# Varying a nanobody against a DjlA N-terminal domain-containing protein

The target is a bacterial co-chaperone DjlA N-terminal domain-containing protein.

Target sequence: MADWKKVAKAALLSDGRIDTKEVEILKEYIFADGKVDKSELDFLAELKHGSTGSVRAFSELFLEAVKSHMLADGSISDTETKWLRKAIFADQTVDADEIALLKALKAGAKSTSPEFDALYAECVKE

Starting nanobody, numbered sequentially along its chain: QVQLQESGGGLVQPGGSLRLSCAASGTRRRPLVMGWYRQAPGKERELVASILVEIFQAYAESVEGRFTISRDNVKNTLYLQMNSLKPEDTAMYYCRDEFTESWGQGTQVTVSS

Modelled complex:
């Protein structure tokens, strides 16, 4: 057994799904003080990448955590945009939930970086 | 900064039981992933059990079925219930907050025949 993260991921993904009750408990821990820190976000991204895509309640939790973290300081930086590209927008397809996320980030931020504006224009076409 | 303090170690005969506790303080955020580790003399520190929130647990093969990890989110306390103890379980036991990588000071468990 090499690493607690590998053990935790394997246990969490052993049946390919996390049930709704389990997602609610995760949400309680992650949003306990109204903020999502970077290490929690990275952990959730790692779980998302390891799943087979069958966990809708988890996907909703993940996108809500991304939104909460990115909007916490009122601006969306180039660094945060690079993270978004790698964690969410790396594959060839952009689904409706991901477009909704970009729209929510643009609407909720006081300012956005040029890198974010470029990402937004790439994904949200008229 | 999270601070962790273990307790509940001691001397016990083979086949006995102990319950270790780890109190977490120094932060308003409850740790997402916690673990129990142990280190016997001359050995590397090894993972014994881990818990994600209150719902997912994993165990080293050597302790599965005998040890139970749990936590109480109201008290912000991590537990390790150790049953059917063997001399091989003799070690210093540490709790860890896996995200901050913070360690406790350790509590000694000694199982003597």
């Amino acid at each position: 057994m090499a690493d607690w993260k590998k053990v935790a991921k394997a246990a969490l993904l052993s049946d390919g799904r996390i049930d709704t009750k389990e997602v609610e408990i995760l949400k309680e821990y992650i949003f306990a003080d109204g903020k999502v820190d970077k290490s929690e976000l990275d952990f959730l991204a790692e779980l998302k990448h390891g799943s087979t895509g069958s966990v809708r309640a988890f996907s909703e939790l993940f996108l809500e955590a991304v939104k909460s973290h990115m909007l916490a300081d009122g601006s969306i930086s180039d660094t945060e945009t690079k993270w978004l590209r790698k964690a969410i927008f790396a594959d060839q397809t952009v689904d409706a939930d991901e477009i909704a996320l970009l729209k929510a980030l643009k609407a909720g931020a006081k300012s956005t970086s040029p890198e974010f504006d470029a990402l937004y224009a790439e994904c949200v076409k008229e | 900064q999270v601070q962790l303090q273990e307790s509940g170690g001691g001397l016990v005969q083979p086949g006995g039981s102990l319950r270790l506790s780890c109190a977490a303080s120094g932060t308003r955020r409850r740790p997402l992933v916690m673990g129990w580790y142990r280190q016997a003399p001359g050995k590397e520190r090894e993972l014994v059990a881990s818990i994600l929130v209150e719902i997912f647990q994993a165990y080293a093969e050597s302790v599965e079925g005998r040890f139970t990890i749990s936590r109480d989110n109201v008290k912000n306390t991590l537990y390790l219930q150790m049953n059917s103890l063997k001399p091989e379980d003799t070690a210093m036991y540490y709790c860890r907050d896996e995200f901050t990588e913070s360690w406790g000071q350790g509590t000694q468990v000694t199982v003597s025949s």

Nothing here was measured: the structures are predictions, and every effect on binding is a judgment from how a model scored the interface.

## Trial 1: R29Y

In CDR1 of the starting design, the first reference, R29 formed salt bridges with the target's D33, D37 and E40 and hydrogen bonds to the backbone of its I30 and K35. R29Y ranked lower. The model could no longer place the nanobody with confidence, probably because a neutral ring cannot balance that cluster of carboxylates.

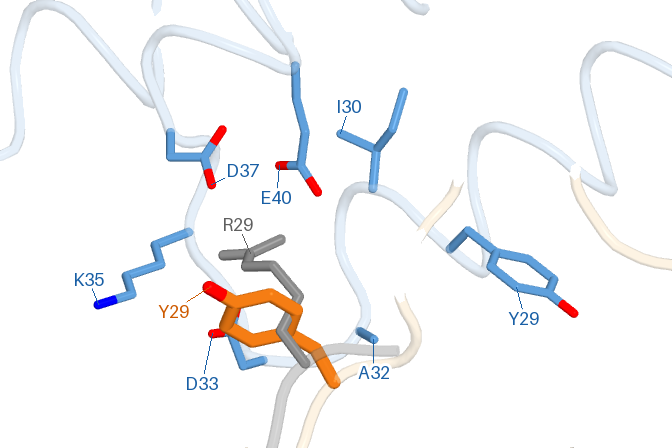
R29Y beside target I30, D33, K35, D37 and E40, with the old side chain gray, the new one orange and the target's residues blue. Each close-up shows one of several predicted models, with close polar atoms joined by dashes; only those that persist from model to model count as bonds in the text.

## Trial 2: S50L

The binder's S50, in CDR2, only grazed target V7. S50L was predicted to bind better and became the reference. Leucine lay against target W4 and V7, plausibly covering a hydrophobic surface that serine was too small and polar to use. Contacts shifted elsewhere too: binder L32 reached target L26, for example, while binder L52 left target F43.

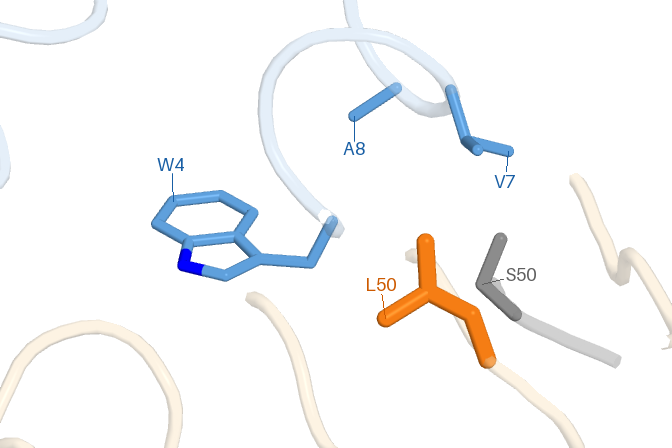
S50L with target W4, V7 and A8.

## Trial 3: R28F

In the new reference, R28 of CDR1 made a salt bridge with target E40. R28F was inferior by the score. The phenylalanine found no lasting partner on the target, so the change seems to have given up an ion pair for nothing in return.

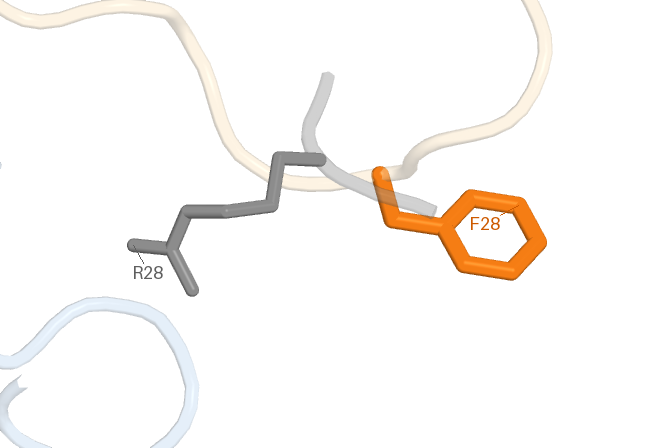
R28F, with the old binder laid onto the new pose and no target residue near enough to draw.

## Trial 4: V53R

V53 in CDR2 rested against the ring of target Y29. With arginine there, the design was far less likely to bind, by the model. No reliable pose emerged, and I suspect a long, charged side chain had no room so close to the target helix.

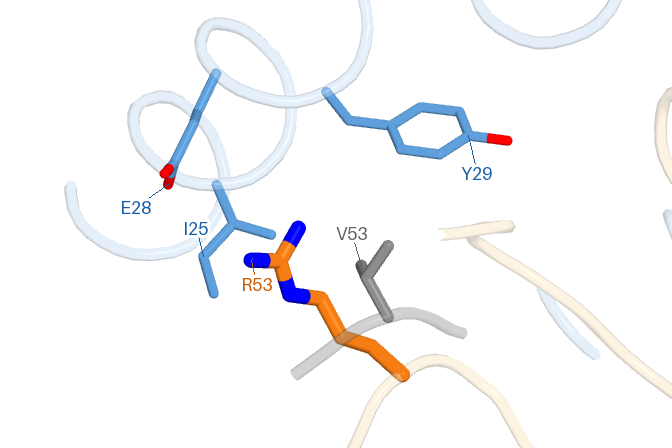
V53R with target I25, E28 and Y29.

## Trial 5: R28S

Serine replaced the binder's R28, the arginine paired with target E40. The variant ranked lower. S28 made no consistent contact, and framework L47 came away from target W4. Since a small polar residue and a large aromatic one had both fallen short, the lost salt bridge was the likeliest common cause in this background.

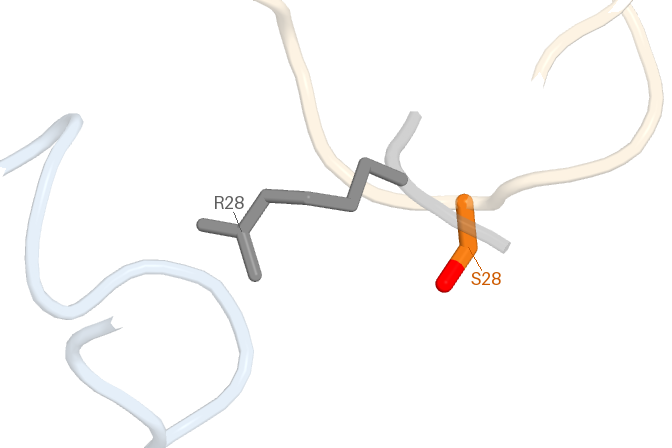
R28S, with the old binder superposed on the new pose and no target residue within drawing range.

## Trial 6: A58P

A58 of CDR2 lightly brushed the target's M1 and V7. The model predicted worse binding for A58P. Proline did sit against V7, and binder L32 picked up target E40, but L32 lost target L26 and binder L47 lost target M1 and W4. The rigid ring may have nudged the neighboring backbone, costing more than it gained.

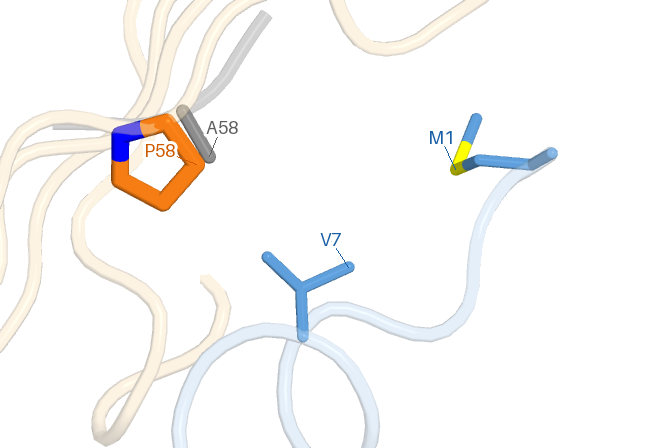
A58P with target M1 and V7.

## Trial 7: V33Y

The binder's V33, in CDR1, touched the indole of target W4. Tyrosine in its place ranked far lower. The docking became uncertain, which suggests that a bulky ring could not share the space beside the tryptophan.

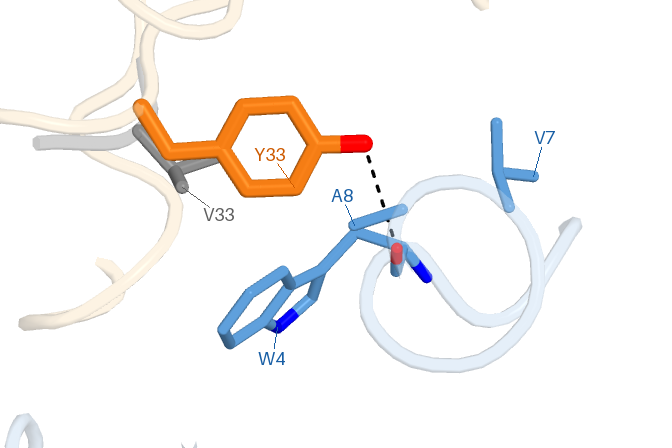
V33Y with target W4, V7 and A8.

## Trial 8: V53A

Here the binder's V53, in contact with target Y29, was trimmed to alanine. V53A was far superior by the score and was carried forward with S50L. Alanine still touched Y29, so the contacts alone did not explain the gain. Taken with the arginine result, it suggested a tight spot where a lone methyl let the loop settle more comfortably.

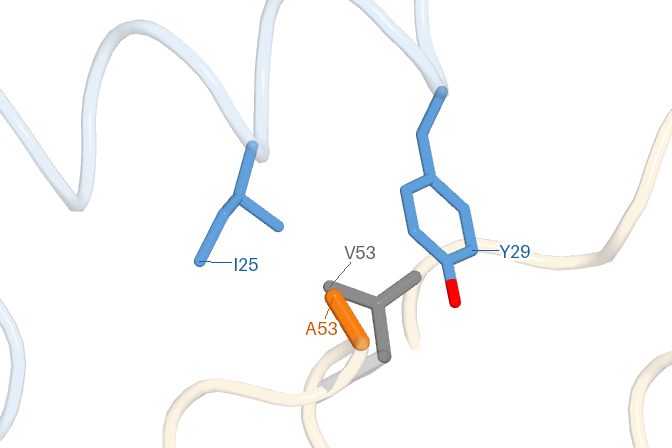
V53A with target I25 and Y29.

## Trial 9: L32A

L32 in CDR1 nestled among the target's L26, Y29 and I30. L32A ranked about level with the reference, which was retained. Alanine kept only Y29, while binder L52 lost target L12 and binder F56 lost target V7. Apparently the full bulk of leucine was dispensable, though the contacts did not show why those losses cost so little.

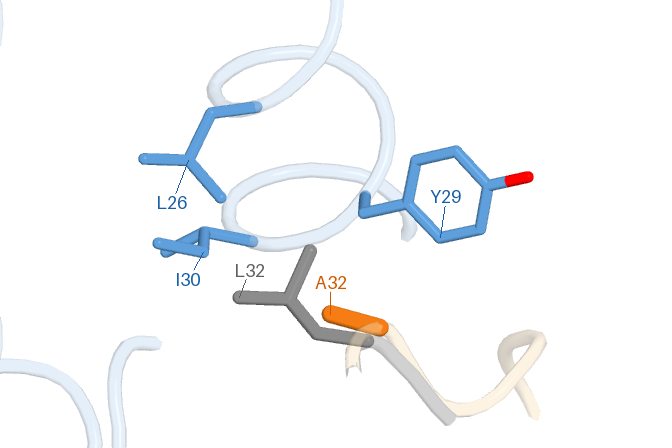
L32A with target L26, Y29 and I30.

## Trial 10: F99Y

F99 of CDR3 lay against the target's W4, S39, E40 and F43. Adding a hydroxyl with F99Y made predicted binding far worse. The model gave no trustworthy arrangement of the complex. The ring's tip may have been too enclosed to accept another atom, particularly a polar one needing a hydrogen-bond partner.

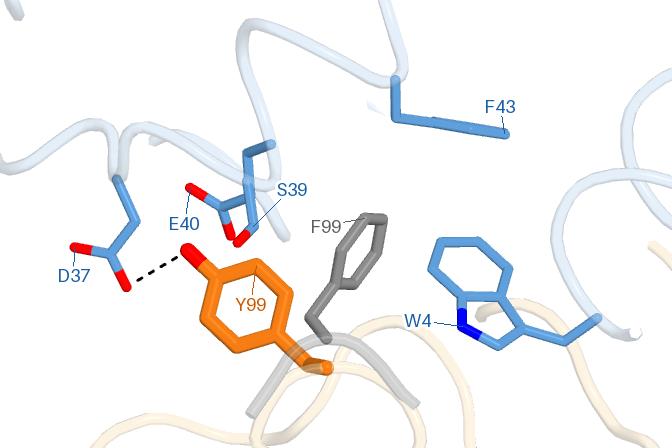
F99Y with target W4, S39, E40 and F43.

## Trial 11: R96F

At the base of CDR3, R96 had only a glancing contact with target W4. R96F was far inferior by the score. Phenylalanine did not engage the target steadily, and binder L47 lost W4, although binder L32 gained target F43. These shifts hardly accounted for so large a drop; perhaps the arginine supported the shape of CDR3 or complemented the acidic target.

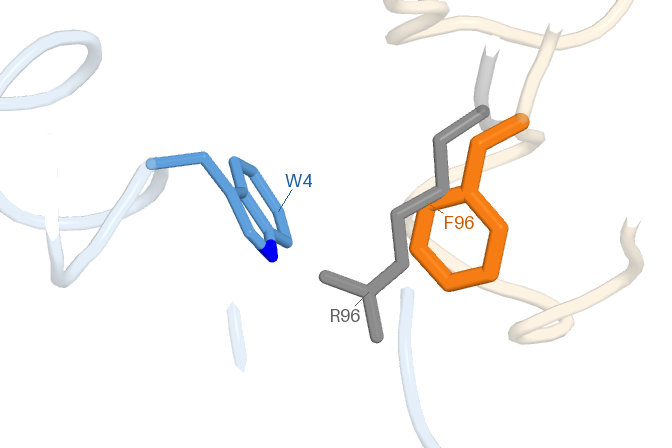
R96F with target W4.

## Trial 12: L32Q

Glutamine replaced the binder's L32, which contacted target L26, Y29 and I30. By the model, this design was far less likely to bind. Its position on the target was left unresolved. Because alanine had been tolerated, the probable trouble was burying a polar amide in a hydrophobic patch, more than losing the leucine.

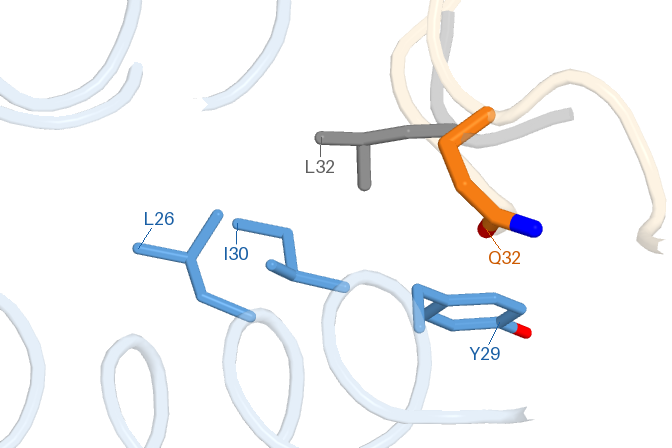
L32Q with target L26, Y29 and I30.

## Trial 13: L50A

The binder's L50, spanning target W4 and V7, was cut back to alanine. This ranked far lower. A50 held no persistent contact with the target. Alanine and the original serine both being inferior to leucine suggested that the position needed enough hydrophobic length to reach the helix.

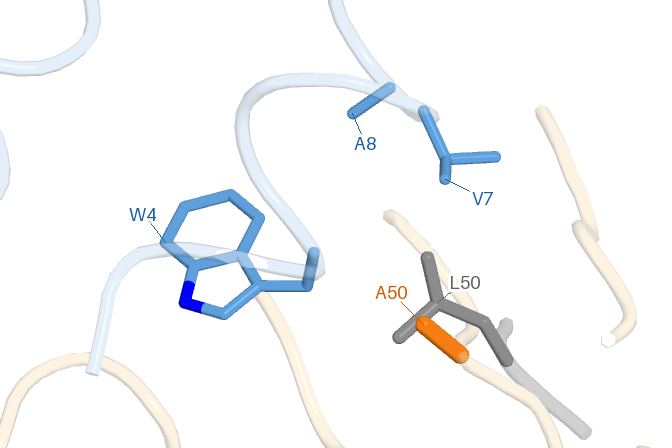
L50A with target W4, V7 and A8.

## Trial 14: R28N

By this stage, the binder's R28 lay against target D33 and formed its salt bridge there. R28N left predicted binding essentially unchanged and was not adopted. Asparagine had no regular contact with the target, so that ion pair seemed expendable. The earlier substitutions here had preceded V53A and removed a bridge to E40, so either the background or the side chain could explain the difference.

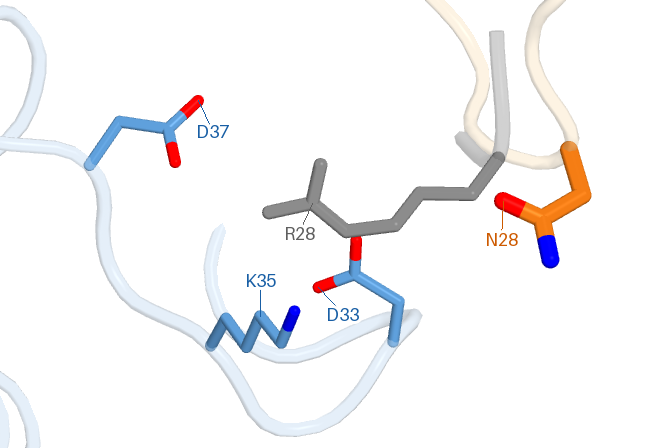
R28N with target D33, K35 and D37.

## Trial 15: R30P

R30 in CDR1 leaned on target Y29, with no salt bridge in this reference. The score scarcely distinguished R30P from the reference, and arginine stayed. Proline preserved the Y29 contact, and binder R29 fitted more closely against target D33. A modest nonpolar contact, with or without a charge, appeared to be enough.

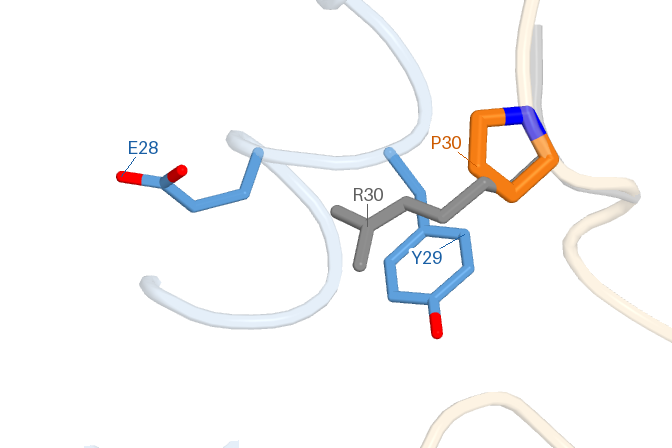
R30P with target E28 and Y29.

## Trial 16: V33R

The binder's V33, next to target W4, was changed to arginine. The design was predicted to bind far worse. As with tyrosine, the model could not settle on a pose. Both residues can interact favorably with tryptophan, so their shared problem was probably size, perhaps compounded by polarity.

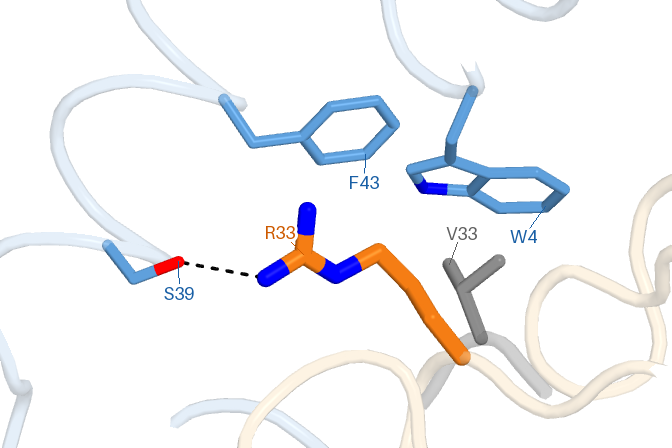
V33R with target W4, S39 and F43.

## Trial 17: R29K

The binder's R29 bridged target D33, D37 and E40 and hydrogen-bonded to the backbone of target K35. R29K ranked higher and became the reference. Lysine kept D33, E40 and the K35 bond, dropped D37, and added a backbone hydrogen bond to target I30 and a contact with target A32. Binder R28 also gained a bond to the K35 backbone, while binder F56 lost target V7. Unlike tyrosine, lysine preserved the charge, and its compact tip may have suited the loop better than a guanidinium.

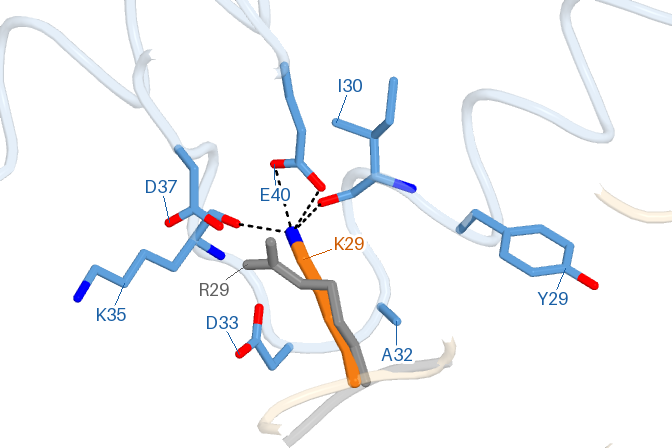
R29K with target I30, A32, D33, K35, D37 and E40.

## What the predictions favor against this target

The best design combined S50L, V53A and R29K. It ranked far higher than the start, and its interface was modelled with confidence.

Final sequence: QVQLQESGGGLVQPGGSLRLSCAASGTRKRPLVMGWYRQAPGKERELVALILAEIFQAYAESVEGRFTISRDNVKNTLYLQMNSLKPEDTAMYYCRDEFTESWGQGTQVTVSS

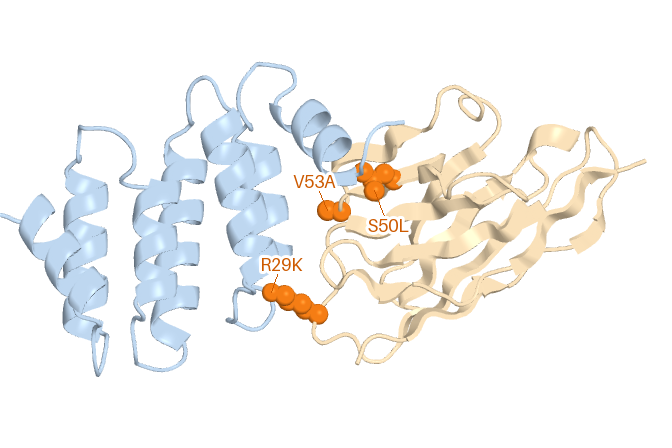
The final complex, with the target pale blue, the binder pale orange and side chains that differ from the start as orange spheres.

The predictions favored a close hydrophobic fit around target W4 and V7. At the binder's positions, that meant the reach of leucine at 50, a compact valine at 33 and phenylalanine without a hydroxyl at 99. Binder L47 and E98 also contacted W4, and L52, I55 and F56 extended the nonpolar surface toward target A8, A11, L12, I25 and L26, though none of these was varied.

Around target Y29, the model preferred alanine at binder position 53 and a nonpolar residue at 32, either leucine or alanine. Position 30 accepted proline as readily as arginine.

The acidic patch of target D33, D37 and E40 called for a positive charge at binder position 29, with lysine the best residue tried. Arginine at 28 was a reasonable choice but not always necessary.

The changes to avoid, by these predictions, were large side chains at binder positions 33 and 53, added polarity at 32 and 99, small residues at 50, proline at 58, and aromatic replacements for the basic residues at 28, 29 and 96.